The binder covers a patch of a putative pyridoxamine 5'-phosphate oxidase domain protein from Citrifermentans. The patch includes a helical face bearing Val63, Ile66, Trp67 and Phe68, and a strand running from Lys92 through His94 into a loop. All structures and binding effects here are predicted by computation, with none measured in a laboratory.

Target sequence: MATAIPGDLIELLNDPAATKVLATVDEDGVPHLAVKQSLYVDVAGRLVYTELLESSRSNRNLVRSIWFGKSVSVIVSGAGGRSFQVKGKPVKTHISGPLFRKHYLEIRSLLGDVDVAAVWIIEPQEVIDGSYAARSAEERAKFPFFDHLDRLVKPAATAA

Starting binder, a 65-residue minibinder: MKYSDEEILDIIKNKEKLLNLYDFDHDPTSEEMINLMLDQLEQLGVDPRKYEKELRKVYYEEEEQ

The two are predicted to dock like this:
């Protein structure tokens, strides 16, 4: 099920100081994390990522994910405790054609004689606001008994 | 072996699905699709040579003897 990416996440993705991490899972169920600063949102609301190395674990895991319909996840974090997780699925890989050529030429203009393995399209399926403010507000609203354990922790007191 | 032969064959035989997953600016030739699938099998950690004959059957619609 596709979902919309909210405007404040789009703003964060456009911030060059934001950290963007792609999480993929290999054939043994082991997670792999890598910083992917090329991640952006296209006009259709999908995540786009340009991979330079066919041998990267992320790329190999994405091939597995697109073949077998497996999910991936992206964390985007920035200043002020802003954090979002996008869960989604790769739905298209561009290895030729206009979008591939556009990114191929852009990468070469910026970095010189480098190759491009693929341009991945990830359809977002769930967006989670991971900021402490959002998570704590949700906890207070949904789980009133969790605060109960905090009341059991008291400072050490000197007996009179 | 991380994948069964059945899992791999189910994917590589589904030409319509594969054409929807990969973007070409032209109608790809059979040889282009075969080479792509050999590359993607290597990405999966699967020996591409194990499936090359089946790939040729799928894209050339011939039974080899």
């Amino acid at each position: 099920m596709a979902t919309a990416i909210p405007g404040d996440l789009i703003e964060l993705l456009n911030d060059p100081a934001a950290t963007k991490v792609l999480a993929t899972v290999d054939e043994d169920g082991v997670p792999h994390l890598a910083v992917k600063q090329s991640l952006y949102v296209d006009v259709a609301g999908r995540l786009v990522y340009t991979e330079l190395l066919e041998s990267s674990r992320s790329n190999r895991n994405l091939v597995r994910s697109i073949w077998f319909g497996k999910s991936v996840s992206v964390i985007v974090s920035g200043a002020g405790g802003r954090s979002f997780q996008v869960k989604g699925k790769p739905v298209k890989t561009h290895i030729s054609g206009p979008l591939f050529r556009k990114h191929y030429l852009e990468i070469r203009s910026l970095l010189g004689d480098v190759d491009v393995a693929a341009v991945w399209i990830i359809e977002p399926q769930e967006v989670i606001d991971g900021s402490y403010a959002a998570r704590s507000a949700e906890e207070r609203a949904k789980f009133p008994f969790f605060d109960h354990l905090d009341r059991l922790v008291k400072p050490a007191a000197t007996a009179a | 072996m991380k994948y069964s032969d059945e899992e791999i064959l189910d994917i590589i035989k589904n030409k319509e699905k594969l054409l929807n997953l990969y973007d070409f600016d032209h109608d790809p030739t059979s040889e282009e699709m075969i080479n792509l699938m050999l590359d993607q099998l290597e990405q999966l950690g699967v020996d591409p040579r194990k499936y090359e004959k089946e790939l040729r059957k799928v894209y050339y619609e011939e039974e080899e003897q």

Each design is built on, and compared with, the incumbent, the best binder so far. Substituted residues belong to the binder, and the residues they touch belong to the target.

The first design changes tyrosine 3 to valine, methionine 37 to glutamine and aspartate 39 to proline. Tyr3, in the opening loop, rests on Phe68; in the third helix, Met37 rests on Trp67 and Asp39 lies near the like-charged Glu54. This form is predicted to grip the target far less tightly. Val3 still reaches Phe68, but Gln37 leaves Trp67, and proline may distort the helix.

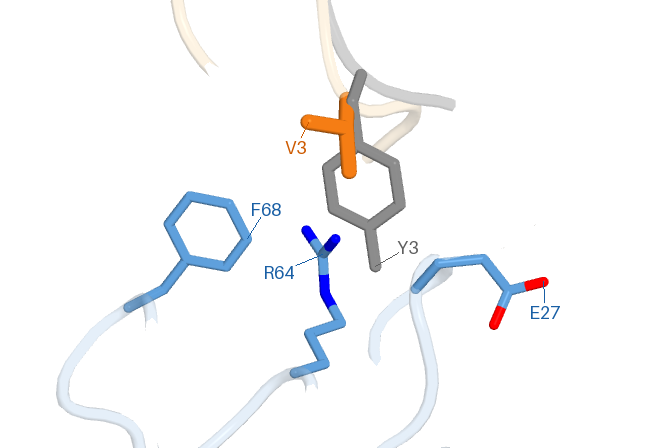
Tyrosine 3 to valine beside target Glu27, Arg64 and Phe68, with the old side chain gray, the new one orange and target residues blue. In every panel, a dashed line is a polar contact in that particular model; some don't hold up in repeat predictions, and the text doesn't count them.

Isoleucine 11 to leucine comes with glutamate 42 to aspartate. Ile11, in the first helix, lies against Trp67 and Phe68, while Glu42 grazes Arg60. The pair seems neutral for predicted binding and is not kept. Leu11 covers the same rings, as suits a similar hydrophobic side chain, and the Asp42 backbone hydrogen-bonds to Arg60.

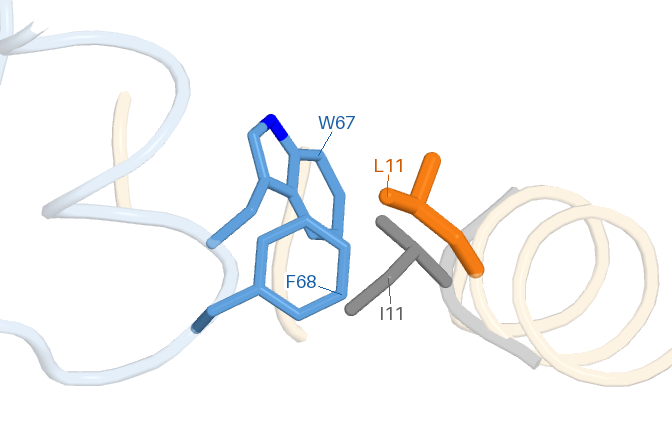
Isoleucine 11 to leucine, with target Trp67 and Phe68.

Methionine 37 to aspartate and leucine 44 to glutamate both alter the third helix, where Met37 meets Trp67 and Leu44 meets Val63, Arg64 and Trp67. The computed verdict is a severely impaired binder. No reliable pose emerges; burying carboxylates against this largely nonpolar face is probably costly.

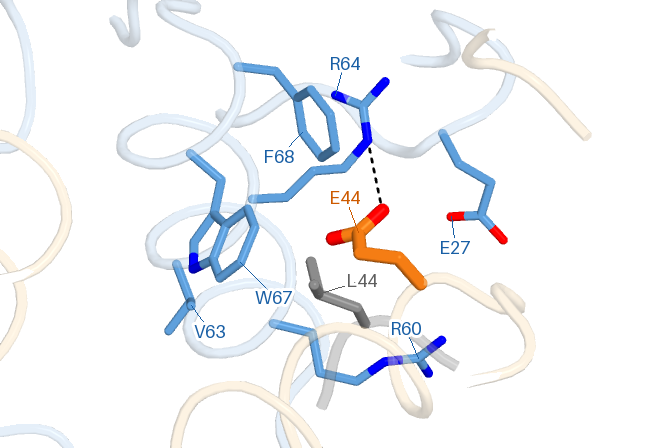
Leucine 44 to glutamate, near target Val63, Arg64 and Trp67.

Isoleucine 11 to alanine is paired with phenylalanine 24 to tyrosine. Ile11 covers Trp67 and Phe68, and Phe24, in the central loop, brushes Ile95 and Ser96. This form is expected to grip less tightly. Tyr24 settles against Ile95, but Ala11 falls short of Phe68, which suggests that position 11 needs bulk.

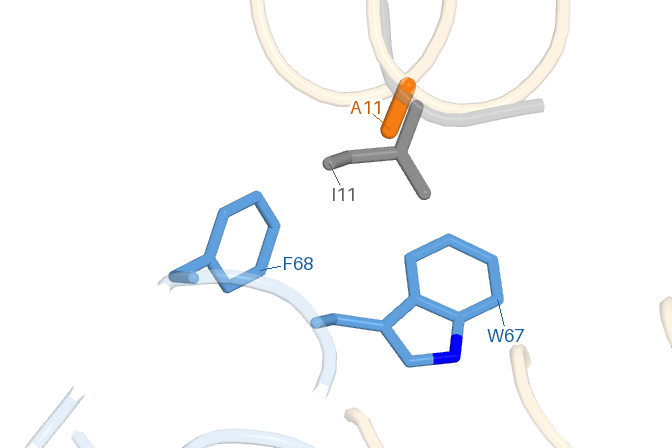
Isoleucine 11 to alanine, with target Trp67 and Phe68.

Another design combines methionine 1 to serine, phenylalanine 24 to tyrosine and leucine 36 to alanine. Met1 has no lasting contact, Phe24 skims Ile95 and Ser96, and Leu36, in the third helix, leans on Ile95. The set seems to help predicted binding and becomes the incumbent. None of the new residues holds a steady contact, although the binder's Lys17 now meets Ile66. The contacts do not explain the gain.

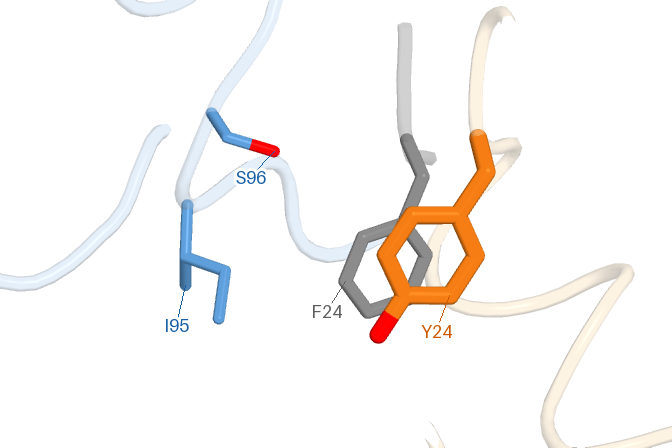
Phenylalanine 24 to tyrosine, near target Ile95 and Ser96.

Tyrosine 22 to aspartate accompanies glutamine 40 to histidine. In the incumbent, loop residue Tyr22 lies on Thr93 and Ile95, while Gln40 touches Val63 and hydrogen-bonds to Trp67. The prediction is an improved binder, and both substitutions carry forward. Asp22 hydrogen-bonds to His94, Ser96 and the backbone of Ile95 and Ser96, while His40 preserves the glutamine's contacts. A short carboxylate plausibly suits this loop's hydrogen-bond donors, though neither substitution is tested alone.

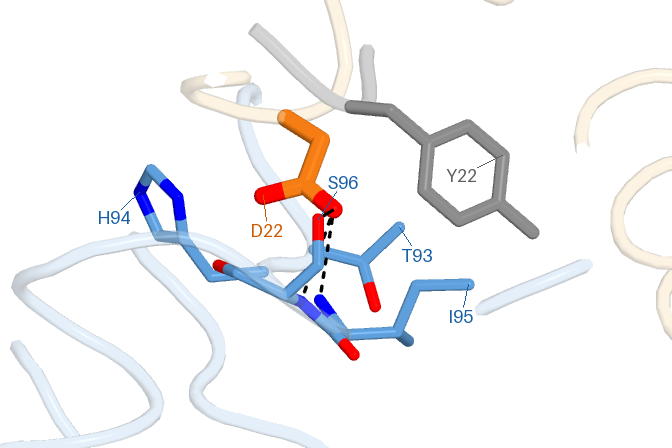
Tyrosine 22 to aspartate, with target Thr93, His94, Ile95 and Ser96.

Tyrosine 3 to glutamate, leucine 18 to glutamate and tyrosine 24 to phenylalanine come together. Tyr3 touches Phe68, Leu18 in the second helix touches Trp67, and Tyr24 grazes Ser96. The modelled grip is much weaker. Glu3 gains a salt bridge to Arg64, but Glu18 and the binder's Lys17 both leave Trp67. Lost cover over that ring may outweigh the new charge pair.

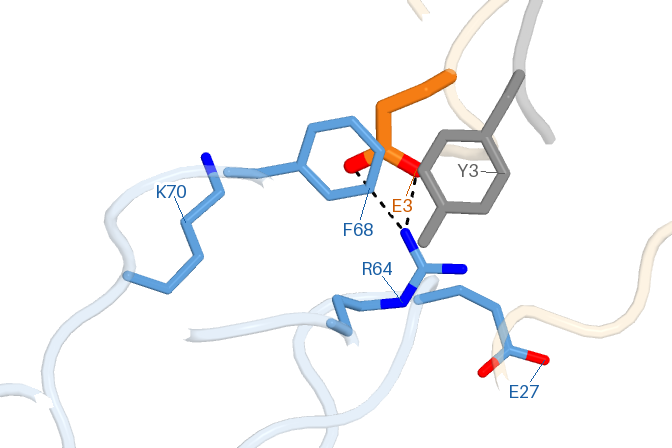
Tyrosine 3 to glutamate, near target Arg64 and Phe68.

Lysine 15 to leucine and aspartate 27 to proline replace residues with no steady contact, while aspartate 39 to arginine reverses the charge beside Glu54. The combination seems to hurt predicted binding badly. Arg39 forms a salt bridge with Glu54 and reaches Ile95 and the Ala117 backbone. However, the binder's Asp22 loses its hydrogen bond to His94 and its Asp23 loses the bridge to Lys92, suggesting a disturbed central loop.

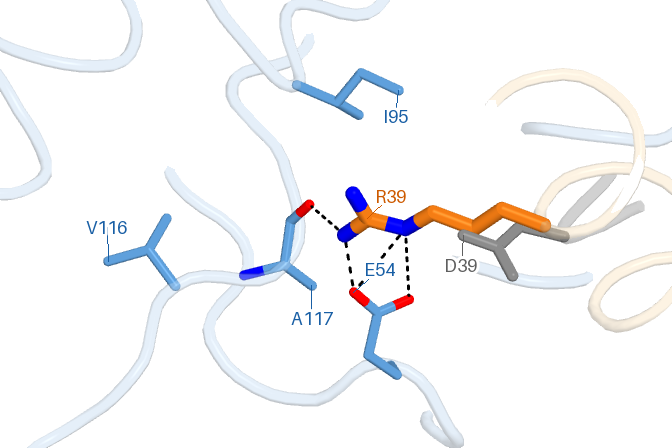
Aspartate 39 to arginine, with target Glu54, Ile95 and Ala117.

The next design takes leucine 21 to asparagine, glutamine 43 to arginine and leucine 44 to alanine. Leu21, ending the second helix, touches Ile66, Trp67 and Thr93 and pairs with the Thr93 backbone. Gln43 meets Arg60, Val63 and the Glu54 backbone; Leu44 meets Val63 and Arg64. The computed verdict is a greatly impaired binder, without a dependable pose. Lost leucine packing and a positive charge near Arg60 could each contribute.

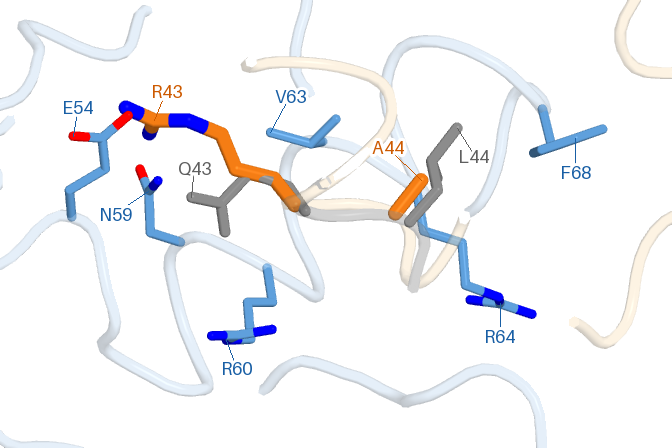
Glutamine 43 to arginine and leucine 44 to alanine, overlaid on the earlier pose near target Glu54, Arg60, Val63 and Arg64.

Lysine 15 to leucine and aspartate 39 to arginine return, now with leucine 19 to glycine. Lys15 and Leu19, in the second helix, make no lasting contact, and Asp39 neighbors Glu54. This form is predicted to hold far less tightly. Arg39 again bridges to Glu54, but the binder's Lys17 and Leu21 lose Ile66. Glycine may loosen the helix, though either repeated substitution could also be responsible.

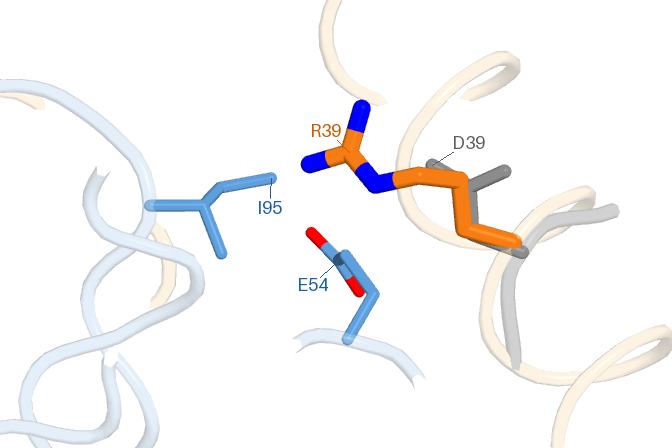
Aspartate 39 to arginine, near target Glu54 and Ile95.

Aspartate 10 to threonine joins aspartate 23 to tyrosine. Asp10 has no steady partner, whereas Asp23, in the central loop, forms a salt bridge with Lys92 and contacts His94. Predicted binding suffers heavily. Tyr23 spreads over Lys92, His94 and Pro98, but the bridge disappears and the binder's Asp22 lets go of His94. Added packing seems a poor trade for these polar links.

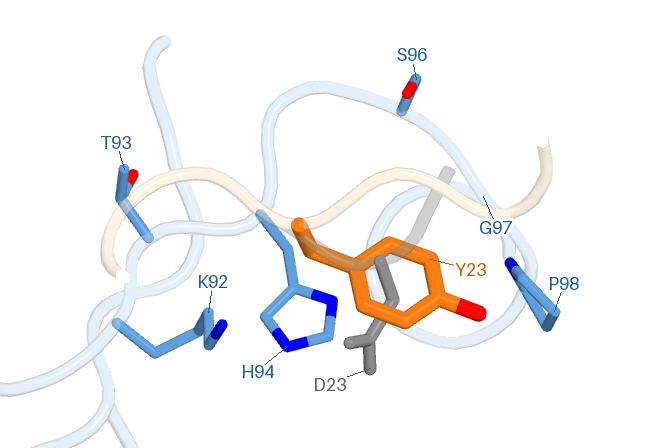
Aspartate 23 to tyrosine, with target Lys92, His94 and Pro98.

Asparagine 20 to alanine comes with glutamine 43 to leucine. Asn20 hydrogen-bonds to Lys92 through its backbone, and Gln43 bonds to the Glu54 backbone while touching Arg60 and Val63. The prediction is an equivalent binder, so the incumbent stays. Ala20 keeps the backbone bond, which needs no particular side chain. Leu43 lies against Glu54, Arg60 and Val63, perhaps making up for the lost glutamine bond.

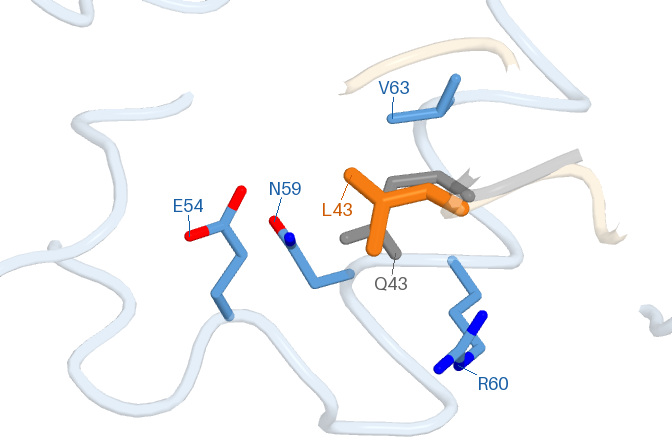
Glutamine 43 to leucine, with target Glu54, Arg60 and Val63.

Lysine 17 to phenylalanine, aspartate 22 to phenylalanine and histidine 40 to glutamine follow. Lys17 rests on Trp67 and bonds to the backbone of Ile66 and Trp67, Asp22 bonds along His94 to Ser96, and His40 meets Val63 and Trp67. This form is expected to grip much less tightly. Gln40 keeps the histidine's contacts. Phe17 lies on Ile66 and Trp67, and Phe22 on Thr93 and Ile95, but neither ring can supply the former hydrogen bonds, a likely cost.

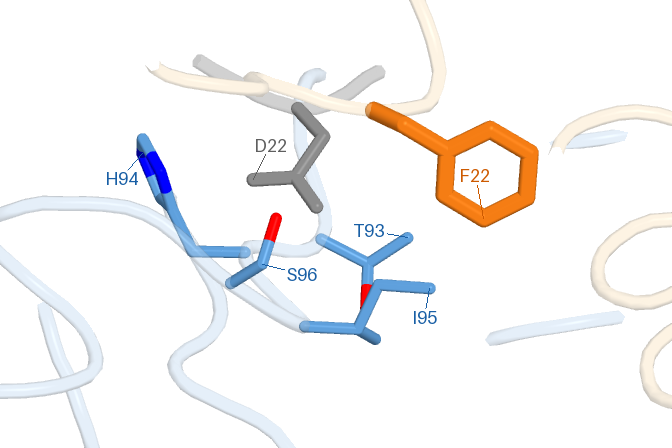
Aspartate 22 to phenylalanine, with target Thr93, His94, Ile95 and Ser96.

Tyrosine 3 to lysine, glutamate 42 to alanine and leucine 44 to isoleucine alter residues that respectively touch Phe68, graze Arg60, and rest on Val63 and Arg64. The set seems very harmful to predicted binding. No trustworthy pose remains to show why. Lys3 could be repelled by Arg64, or isoleucine's branched shape could fit poorly.

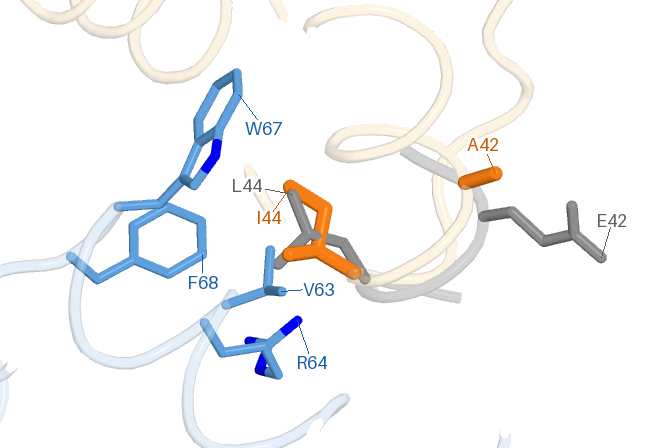
Leucine 44 to isoleucine and glutamate 42 to alanine, with target Val63, Arg64, Trp67 and Phe68.

Lysine 17 to leucine and aspartate 22 to proline are combined with glutamine 43 to leucine. Lys17 bonds to the target helix's backbone, Asp22 to the His94 to Ser96 stretch, and Gln43 to the Glu54 backbone. The computed verdict is a badly impaired binder with no settled pose. Since Leu43 is tolerated alongside Ala20, suspicion falls on the loss of polar side chains at 17 and 22.

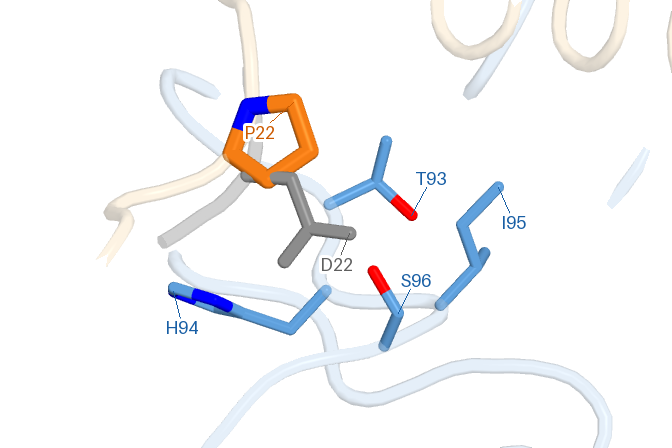
Aspartate 22 to proline, near target His94, Ile95 and Ser96.

Leucine 21 to isoleucine accompanies aspartate 23 to tyrosine. Leu21 spans Ile66, Trp67 and Thr93, and Asp23 holds Lys92 and His94. The modelled grip is far looser. Ile21 moves to Ile95, Tyr23 only skims Ser96 to Pro98, and the binder's Lys17 loses its hold. The binder appears to shift away from its pairing with the strand.

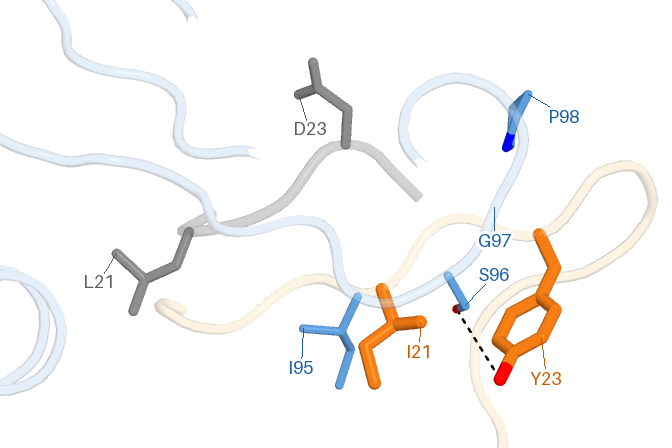
Leucine 21 to isoleucine and aspartate 23 to tyrosine near target Ile95 to Pro98, with the old binder overlaid on the new pose.

Tyrosine 3 to methionine, leucine 21 to glutamate and aspartate 25 to serine are made together. Tyr3 touches Phe68, Leu21 sits between the target's helix and strand, and Asp25 rests on Pro98 and bridges to Arg101. Predicted binding falls steeply, and the pose is uncertain. A charge in the leucine's nonpolar site and the loss of the Arg101 partner are both plausible causes.

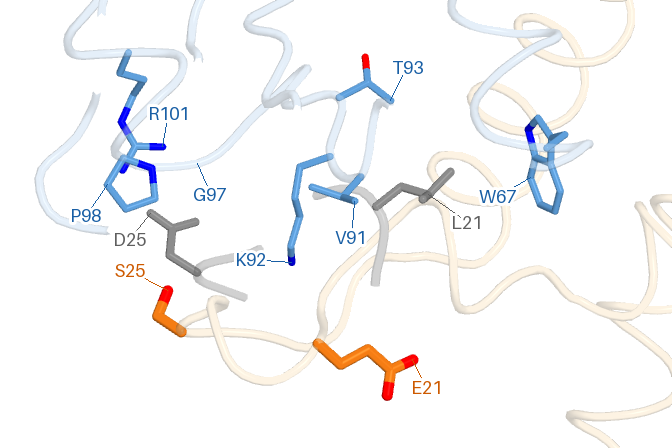
Leucine 21 to glutamate and aspartate 25 to serine, overlaid on the earlier pose near target Trp67, Thr93, Pro98 and Arg101.

Lysine 17 to glutamate comes with aspartate 23 to glutamate and tyrosine 24 to arginine. Lys17 holds Ile66 and Trp67, Asp23 holds Lys92 and His94, and Tyr24 brushes Ser96. The prediction is a strongly impaired binder. Glu17 loses contact, and Glu23 and Arg24 merely graze Pro98. Glutamate cannot donate lysine's hydrogen bonds, and keeping the charge at 23 does not preserve the Lys92 bridge here.

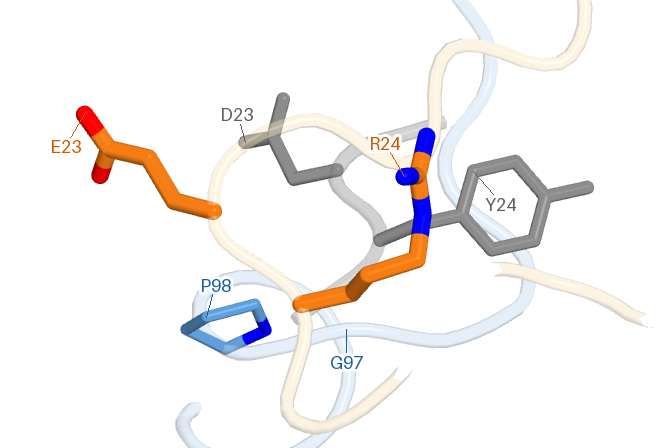
Aspartate 23 to glutamate and tyrosine 24 to arginine near target Gly97 and Pro98, with the old binder overlaid on the new pose.

The best design overall carries Ser1, Asp22, Tyr24, Ala36 and His40. It is predicted to bind far better than the start, with a confidently modelled interface.

Final binder: SKYSDEEILDIIKNKEKLLNLDDYDHDPTSEEMINAMLDHLEQLGVDPRKYEKELRKVYYEEEEQ

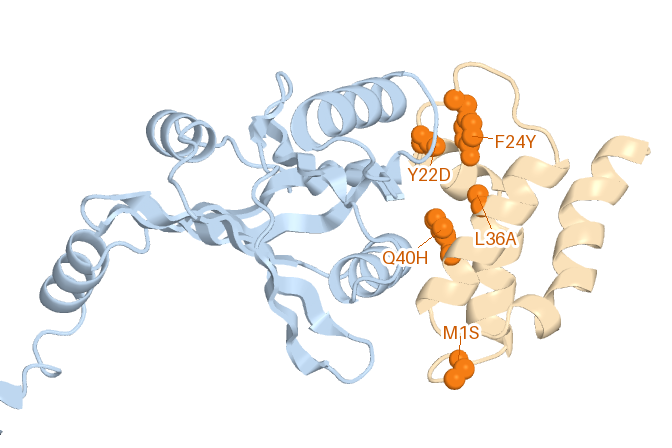
The final complex, with the target pale blue, the binder pale orange and side chains that differ from the start as orange spheres.

The predictions favor hydrophobic cover over the target's Val63, Ile66, Trp67 and Phe68, supplied by the binder's Tyr3, Leu18, Leu21, Met37, Leu44 and isoleucine or leucine at 11. They also favor specific polar partners: binder Lys17 for the target helix's backbone, Asp22 for His94 and Ser96, Asp23 for Lys92, and Asp25 for Arg101. The binder's His40 offers a hydrogen bond to the target's Trp67, while binder positions 20, 42 and 43 tolerate some change.

Because substitutions come in groups, individual roles remain inferences. The predictions argue against putting acids in the hydrophobic positions, shrinking position 11, replacing the binder's Leu21, or trading its Lys17, Asp22 and Asp23 for nonpolar bulk. A new salt bridge to the target's Glu54 or Arg64 does not appear to compensate for losing these contacts.